# An antibody Fv against antibiotic biosynthesis monooxygenase

A histidine, able both to hydrogen-bond and to pack with its flat ring, sits midway along a helical stretch of the target, antibiotic biosynthesis monooxygenase from a Caldilineaceae bacterium. Charged and nonpolar side chains surround it. Everything said here about structure and binding comes from computed predictions, not measurements.

Target sequence: MTHARFVYVHLQPDKIDNAIALFRHTILPATQEQTGFQGARLLVDRTSAQGVIVTLWESEAAMHATEASGYLGEQLAKLGELFSAPPTRAAYELAISV

Starting Fv: VH: QVQLQESGPGLVKPSETLSLTCTVSGGSITDLDYSWGWIRQPPGKGLEWIGSILNKEITFYNPSLKSRVTISVDTSKNQFSLKMNSMTAADTAVYYCARKERLESRFSPGRTFVVFDYWGQGTLVTVSS VL: QSALTQPPSVSGAPGQRVAISCTGSSANVGKRRYIHWYQQLPRTAPKLLIYGSSNRASGVPDRFSGSQSGTSASLVITGLQPEDEADYFCQSSDSGHTYPVFGTGTKVTVL

Binder residues carry H: for the heavy chain or L: for the light chain, and are numbered sequentially along each. Target residues, such as that histidine, His25, have no prefix. Each variant is made from and compared with the current lead, initially the starting Fv.

## H:Glu101Thr + H:Arg102Met + H:Val114Glu

Q: How would these CDR-H3 mutations change engagement with the target?

A: They strengthen predicted engagement, and this variant becomes the current lead. H:Arg102 places a positive charge near Arg24, whereas neutral methionine packs against Arg24 and Leu28. H:Val114 only grazes the helix, but glutamate hydrogen-bonds to His25 and packs against it and Pro29. H:101 makes no steady contact either way. Less repulsion and a new hydrogen bond probably outweigh losses such as the H:Glu57 salt bridge to Lys15, though no mutation is tested alone.

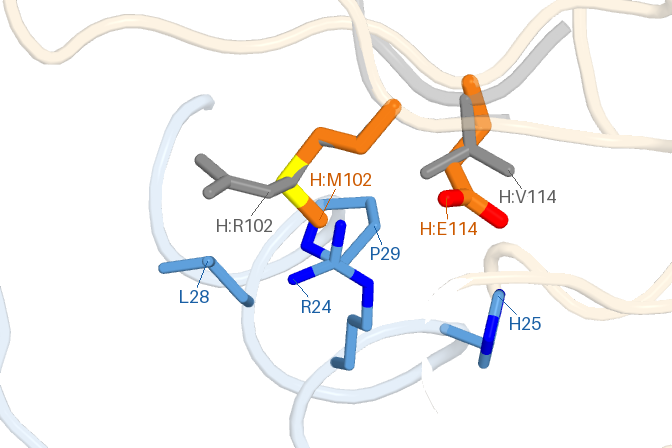
H:Val114Glu and H:Arg102Met beside Arg24, His25, Leu28 and Pro29, with old side chains gray, new ones orange and target residues blue. Dashes in these pictures mark polar contacts in a single prediction; a bond that most other predictions lack is treated as absent in the text.

## L:Gly96Leu + L:His97Gly

Q: Would these CDR-L3 mutations make a stronger or weaker binder?

A: Weaker, by prediction, so the lead stays. L:His97 lies against Pro29, Ala30 and Glu33 and hydrogen-bonds to Glu33; glycine, with no side chain, loses all of this. Leucine at L:96 gives up glycine's backbone hydrogen bond to Lys78. Either loss could matter.

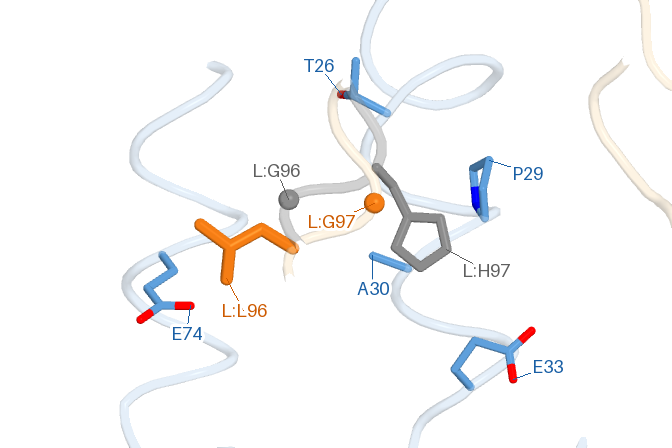
L:His97Gly and L:Gly96Leu near Thr26, Pro29, Ala30 and Glu33.

## H:Arg111Lys + L:Arg32Lys + L:Arg33His

Q: How do these CDR-H3 and CDR-L1 mutations affect the favourability of binding?

A: Computed favourability goes down, and the lead stays. H:111 trades its contacts with Gln32 for a salt bridge to Glu33, while L:32 still packs against Glu33. Shorter, mostly neutral histidine at L:33 loses arginine's salt bridge to Glu33, and the L:His97 hydrogen bond goes too. The new charge pair apparently cannot compensate.

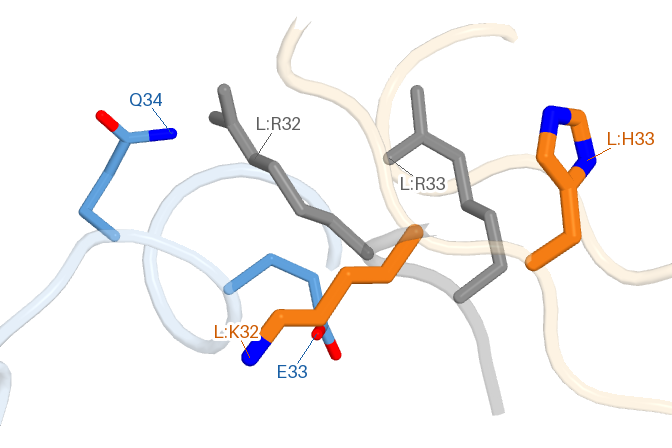
L:Arg32Lys and L:Arg33His near Glu33 and Gln34.

## H:Ser35Ala + H:Lys100His + H:Gly110Ser

Q: Do these CDR-H1 and CDR-H3 mutations disrupt or promote association?

A: Association is disrupted in the model, so they are dropped. Alanine at H:35 packs more closely against His25, H:100 loses its faint contact there, and serine at H:110 merely brushes Gln32, Gln38 and Gly39. The backbone hydrogen bond from H:Leu32 to His25 disappears, perhaps reflecting a shifted loop.

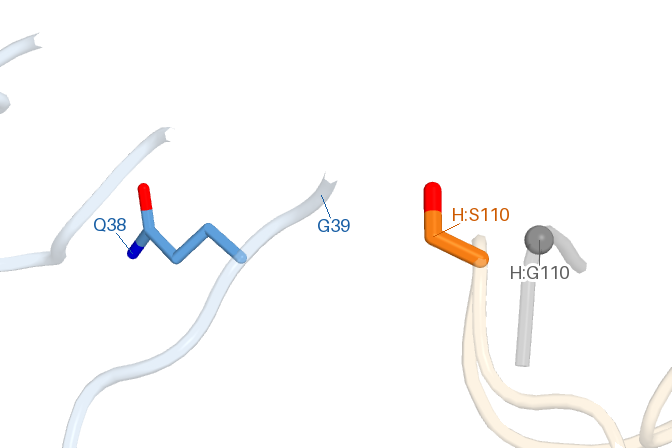
H:Gly110Ser near Gln38 and Gly39.

## H:Tyr34Ile + L:His97Asp

Q: Does this pair push affinity up or down?

A: Predicted affinity goes down, and the lead stays. CDR-H1 position H:34 skims His25 with either side chain. Aspartate at L:97 loses histidine's hold on Pro29, Ala30 and Glu33. Like glycine, it lacks a ring and a side-chain hydrogen-bond donor, and its charge probably suits Glu33 poorly.

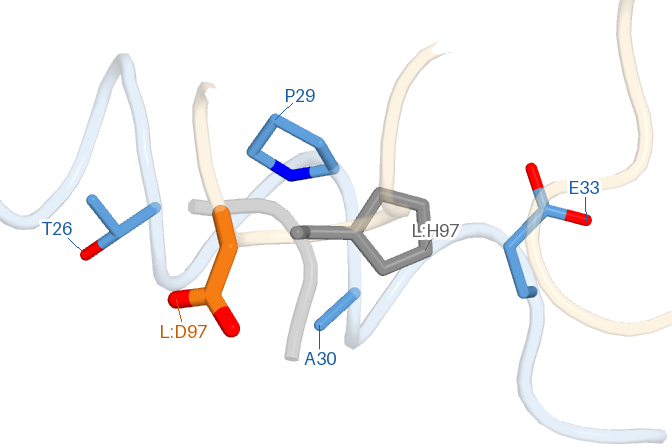
L:His97Asp near Thr26, Pro29, Ala30 and Glu33.

## H:Asp33Thr + H:Ser35Gln

Q: Are these CDR-H1 mutations worth keeping for binding?

A: No, modelled binding declines. H:Asp33 holds Arg24 through a salt bridge, packing and a backbone hydrogen bond, while neutral threonine only grazes it. Glutamine at H:35 gains nothing at His25, and hydrogen bonds involving Gln32 are rearranged. Losing the acidic partner for Arg24 is a plausible cost.

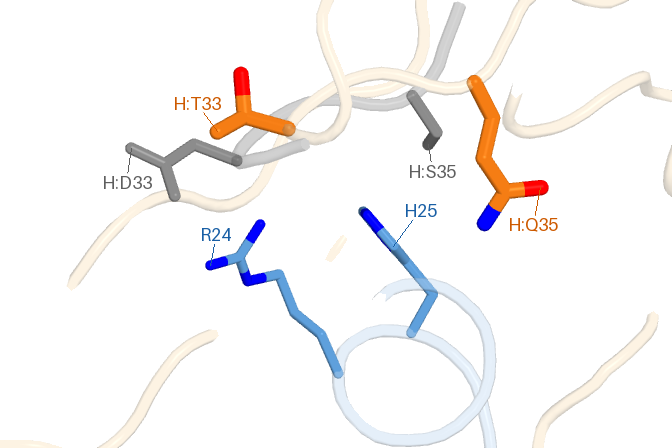
H:Asp33Thr and H:Ser35Gln beside Arg24 and His25.

## H:Phe60Leu + L:Pro100Ala

Q: How would this pair change engagement with the target?

A: It strengthens predicted engagement, and both mutations enter the current lead. In CDR-H2, H:Phe60 packs against Leu22 and Thr26, whereas the smaller leucine just reaches Thr26. L:100, in CDR-L3, has no steady contact before or after. The contacts do not explain the gain.

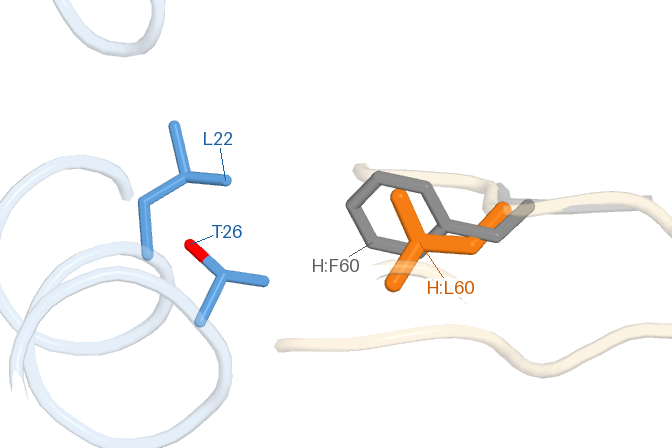
H:Phe60Leu near Leu22 and Thr26.

## H:Ser35Asp + H:Leu54Ile

Q: Would this pair make a stronger or weaker binder?

A: Much weaker, by prediction, so the lead stays. Aspartate at H:35 replaces packing against His25 with a hydrogen bond, and isoleucine at H:54, in CDR-H2, still covers Ala21 and His25. However, H:Leu32 loses its contacts with Ile20 and His25, and H:Asp33 stops packing against Arg24. A charge in this close space, or isoleucine's branching near the backbone, may unsettle CDR-H1.

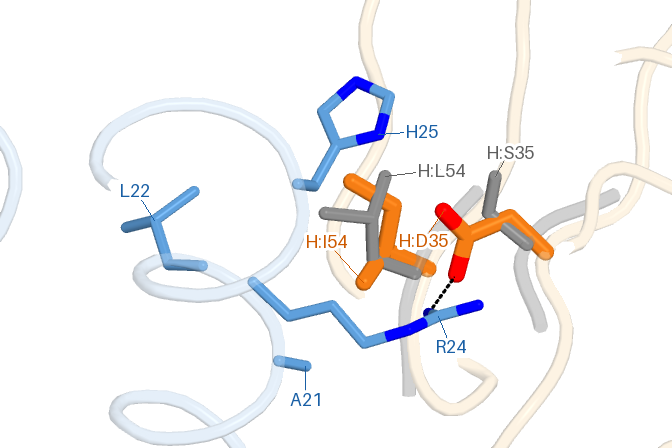
H:Leu54Ile and H:Ser35Asp near Ala21, Leu22, Arg24 and His25.

## H:Ile58Phe + H:Leu60Pro

Q: How do these CDR-H2 mutations affect the favourability of binding?

A: Computed favourability falls sharply, and both are dropped. Phenylalanine at H:58 keeps Leu22 but exchanges Asn18 for Thr26, and proline at H:60 makes no steady contact. CDR-H1 loses contacts with Ile20 and Arg24 as others appear, suggesting that the bulky ring or the rigid proline shifts the binder's seating.

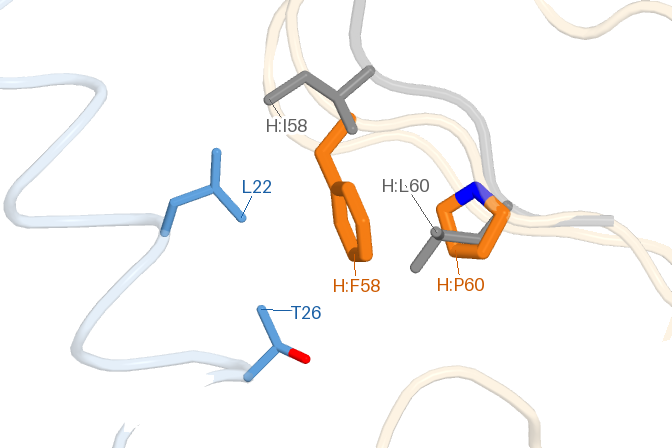
H:Ile58Phe and H:Leu60Pro near Leu22 and Thr26, with the old binder laid onto the new pose.

## H:Glu114Gly + L:Thr98Ala

Q: Does this pair disrupt or promote association?

A: Modelled association is badly disrupted, so the lead stays. Glycine removes the hydrogen bond and packing between H:Glu114 and His25, and H:Asp33 loosens its hold on Arg24. L:98, in CDR-L3, has no steady contact in either form. The glutamate is the likelier cause, consistent with the gain that accompanied its arrival.

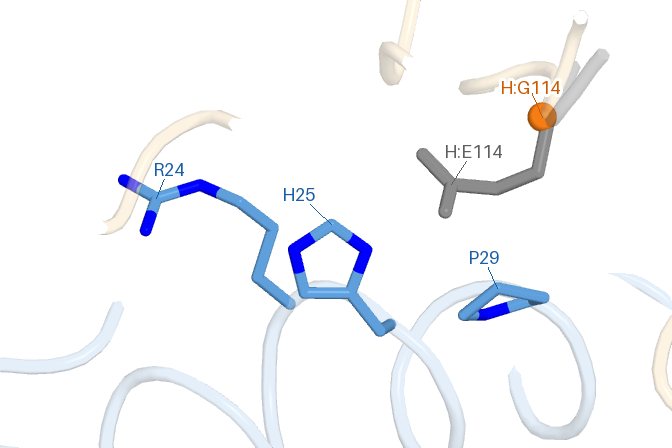
H:Glu114Gly near Arg24, His25 and Pro29.

## L:Ser95Pro

Q: Does this CDR-L3 mutation push affinity up or down?

A: Predicted affinity goes far down, and serine stays. Both residues only brush the helix around Ala30 and Glu33. Yet with proline, L:Arg33 loses its salt bridge to Glu33 and L:Gly96 its backbone hydrogen bond to Lys78. Serine probably supports a loop shape that positions these neighbours.

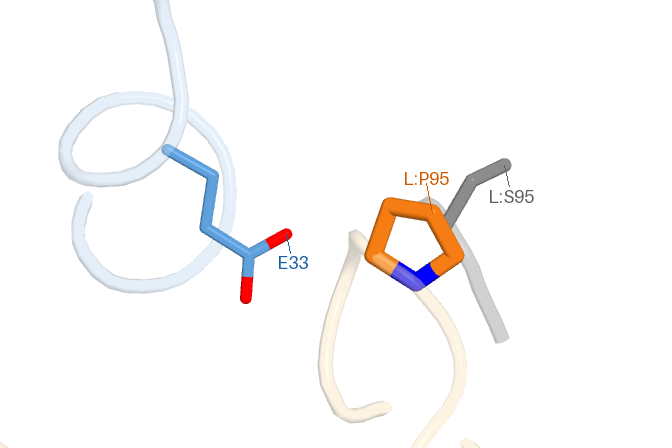
L:Ser95Pro near Glu33.

## H:Leu32Phe + H:Leu54Ile

Q: Is this pair worth keeping for binding?

A: No, predicted binding declines. In CDR-H1, H:Leu32 packs against Asp17 and Ile20, while phenylalanine moves to Ile20 and Ala21, keeping the backbone hydrogen bond to His25. Isoleucine at H:54 retains leucine's contacts, but H:Ser35 no longer packs against His25. Either change in shape could impair the fit.

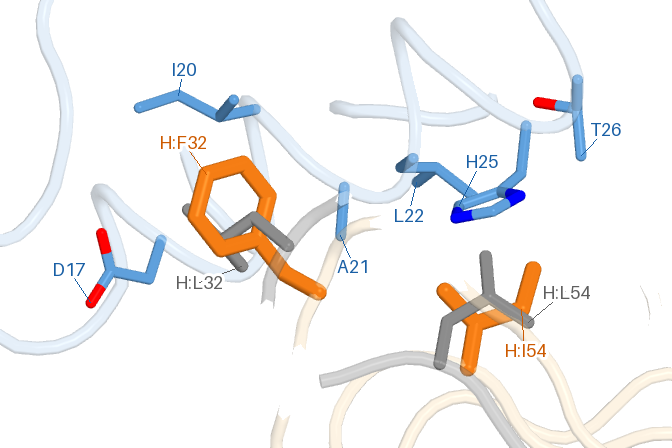
H:Leu32Phe and H:Leu54Ile along Asp17, Ile20, Ala21 and His25.

## H:Asp33Glu

Q: How would this CDR-H1 mutation change engagement with the target?

A: It leaves predicted engagement about unchanged, and aspartate stays. The longer glutamate loses the salt bridge to Arg24 but keeps the packing and backbone hydrogen bond that the threonine variant lacks. Those contacts, with a negative charge nearby, may be enough.

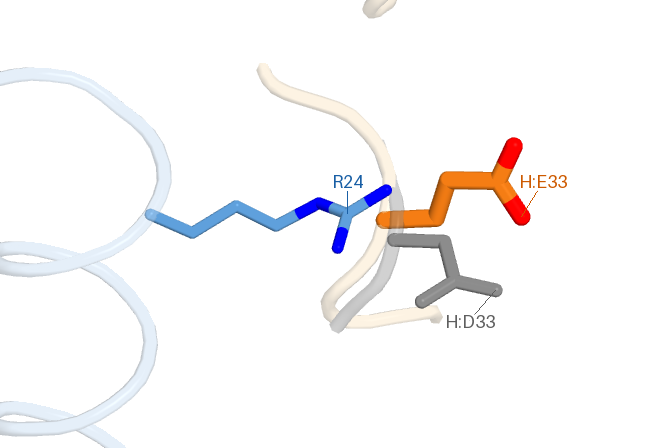
H:Asp33Glu beside Arg24.

## H:Leu32Tyr + H:Tyr34Leu

Q: Would these CDR-H1 mutations make a stronger or weaker binder?

A: Far weaker in the model, so the lead stays. Like phenylalanine, tyrosine at H:32 keeps Ile20 and the backbone bond to His25 but loses Asp17, and H:Ser35 again stops packing against His25. Leucine at H:34 only skims His25. An aromatic ring may be too bulky at H:32, though removing H:Tyr34 could also alter the loop.

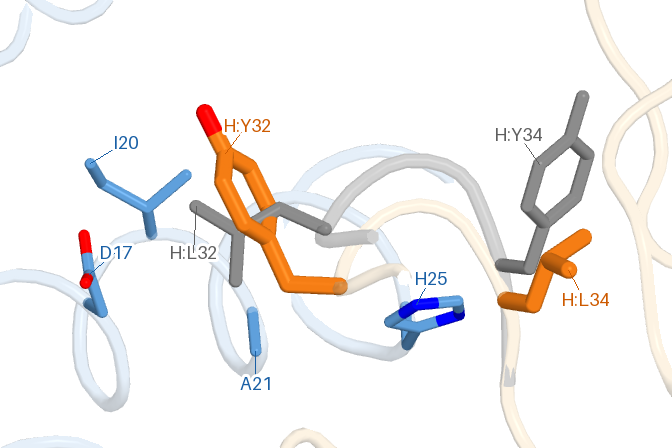
H:Leu32Tyr and H:Tyr34Leu near Asp17, Ile20, Ala21 and His25.

## L:Arg32His

Q: How does this CDR-L1 mutation affect the favourability of binding?

A: Computed favourability is essentially unaffected, and arginine stays. Histidine still packs against Glu33 but gives up the hydrogen bond to the Gln32 backbone. Neither that bond nor a full positive charge seems essential here.

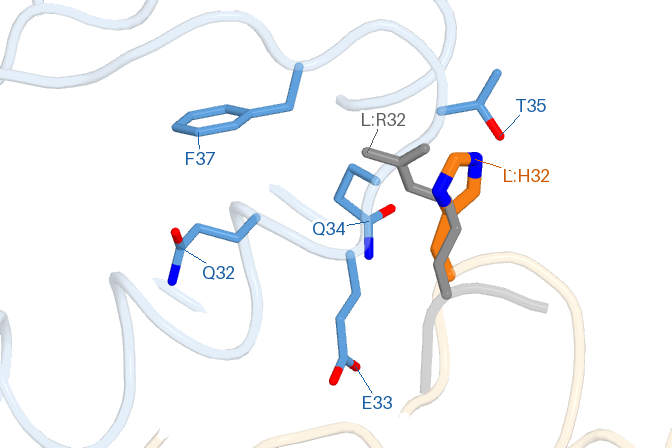
L:Arg32His near Gln32, Glu33 and Gln34.

## H:Tyr34Phe + L:Ser95Gly

Q: Does this pair disrupt or promote association?

A: Predicted association is disrupted, and both are dropped. Phenylalanine at H:34 grazes His25 as tyrosine does, while glycine at L:95 loses serine's light contacts. L:Tyr34 gains packing against Glu33, but the L:Arg33 salt bridge disappears, as it does with proline. This again suggests a supporting role for serine, although the missing tyrosine hydroxyl may contribute.

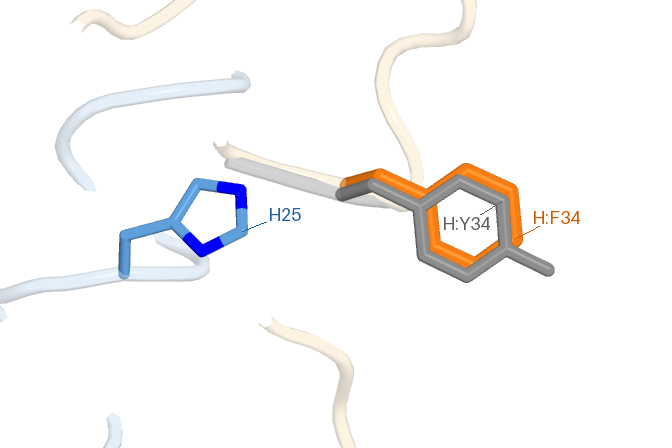
H:Tyr34Phe near His25.

## H:Phe107Asp

Q: Does this CDR-H3 mutation push affinity up or down?

A: Predicted affinity goes up, and this variant becomes the current lead. Neither residue makes steady contact with the target. Elsewhere, H:Glu57 stops packing against Asn18 and H:Arg111 loses its hydrogen bond to the Gln32 backbone, so contacts do not account for the gain. Aspartate may simply suit this part of the loop better than a hydrophobic ring.

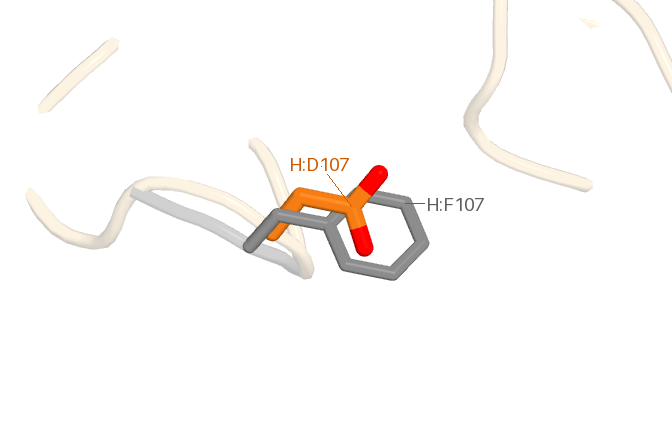
H:Phe107Asp, with no target residue close enough to be drawn.

## The final design

The best design overall carries H:Phe60Leu + H:Glu101Thr + H:Arg102Met + H:Phe107Asp + H:Val114Glu + L:Pro100Ala. It is predicted to bind far better than the starting Fv, and its interface is modelled with confidence.

Final Fv: VH: QVQLQESGPGLVKPSETLSLTCTVSGGSITDLDYSWGWIRQPPGKGLEWIGSILNKEITLYNPSLKSRVTISVDTSKNQFSLKMNSMTAADTAVYYCARKTMLESRDSPGRTFEVFDYWGQGTLVTVSS VL: QSALTQPPSVSGAPGQRVAISCTGSSANVGKRRYIHWYQQLPRTAPKLLIYGSSNRASGVPDRFSGSQSGTSASLVITGLQPEDEADYFCQSSDSGHTYAVFGTGTKVTVL

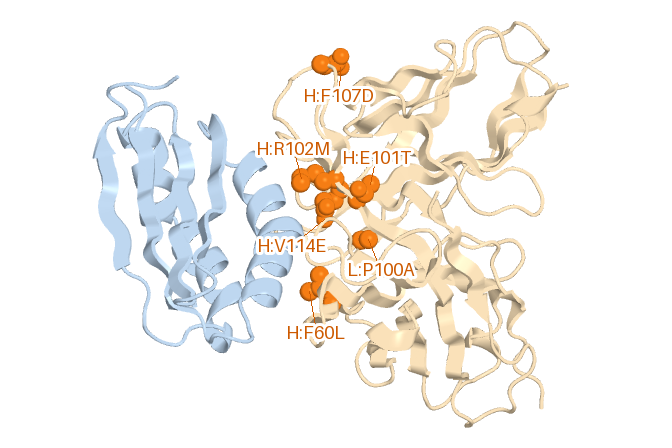
The whole final complex, with the target pale blue, the binder pale orange and side chains that differ from the start as orange spheres.

## What this target wants from a binder

Since most mutations come in groups, preferences at individual positions are largely inferences. At the centre, the predictions favor surrounding His25 with a hydrogen-bonding glutamate at H:114, a small serine at H:35 and leucine at H:54. Beside Arg24, they favor either acid at H:33 and neutral methionine at H:102.

Toward one end of the helix, the favored design uses aliphatic side chains: H:Leu32 against Asp17 and Ile20, and H:Ile58 against Asn18 and Leu22. H:Asn55 and H:Glu57 hydrogen-bond to Asn18, and H:Glu57 also pairs with Lys15. At the other end, H:Arg111 and H:Thr112 hold Gln32, while Glu33 is best met by a positive charge at L:33 and histidine's ring and hydrogen bond at L:97. L:32 accepts arginine or histidine.

The predictions favor keeping H:Tyr34, L:Ser95 and L:Gly96, which may shape their loops, and aspartate at H:107, away from the interface. They argue against like charges facing Arg24 or Glu33, aromatic rings at H:32 or H:58, proline at H:60 or L:95, and glycine at H:114 or L:97.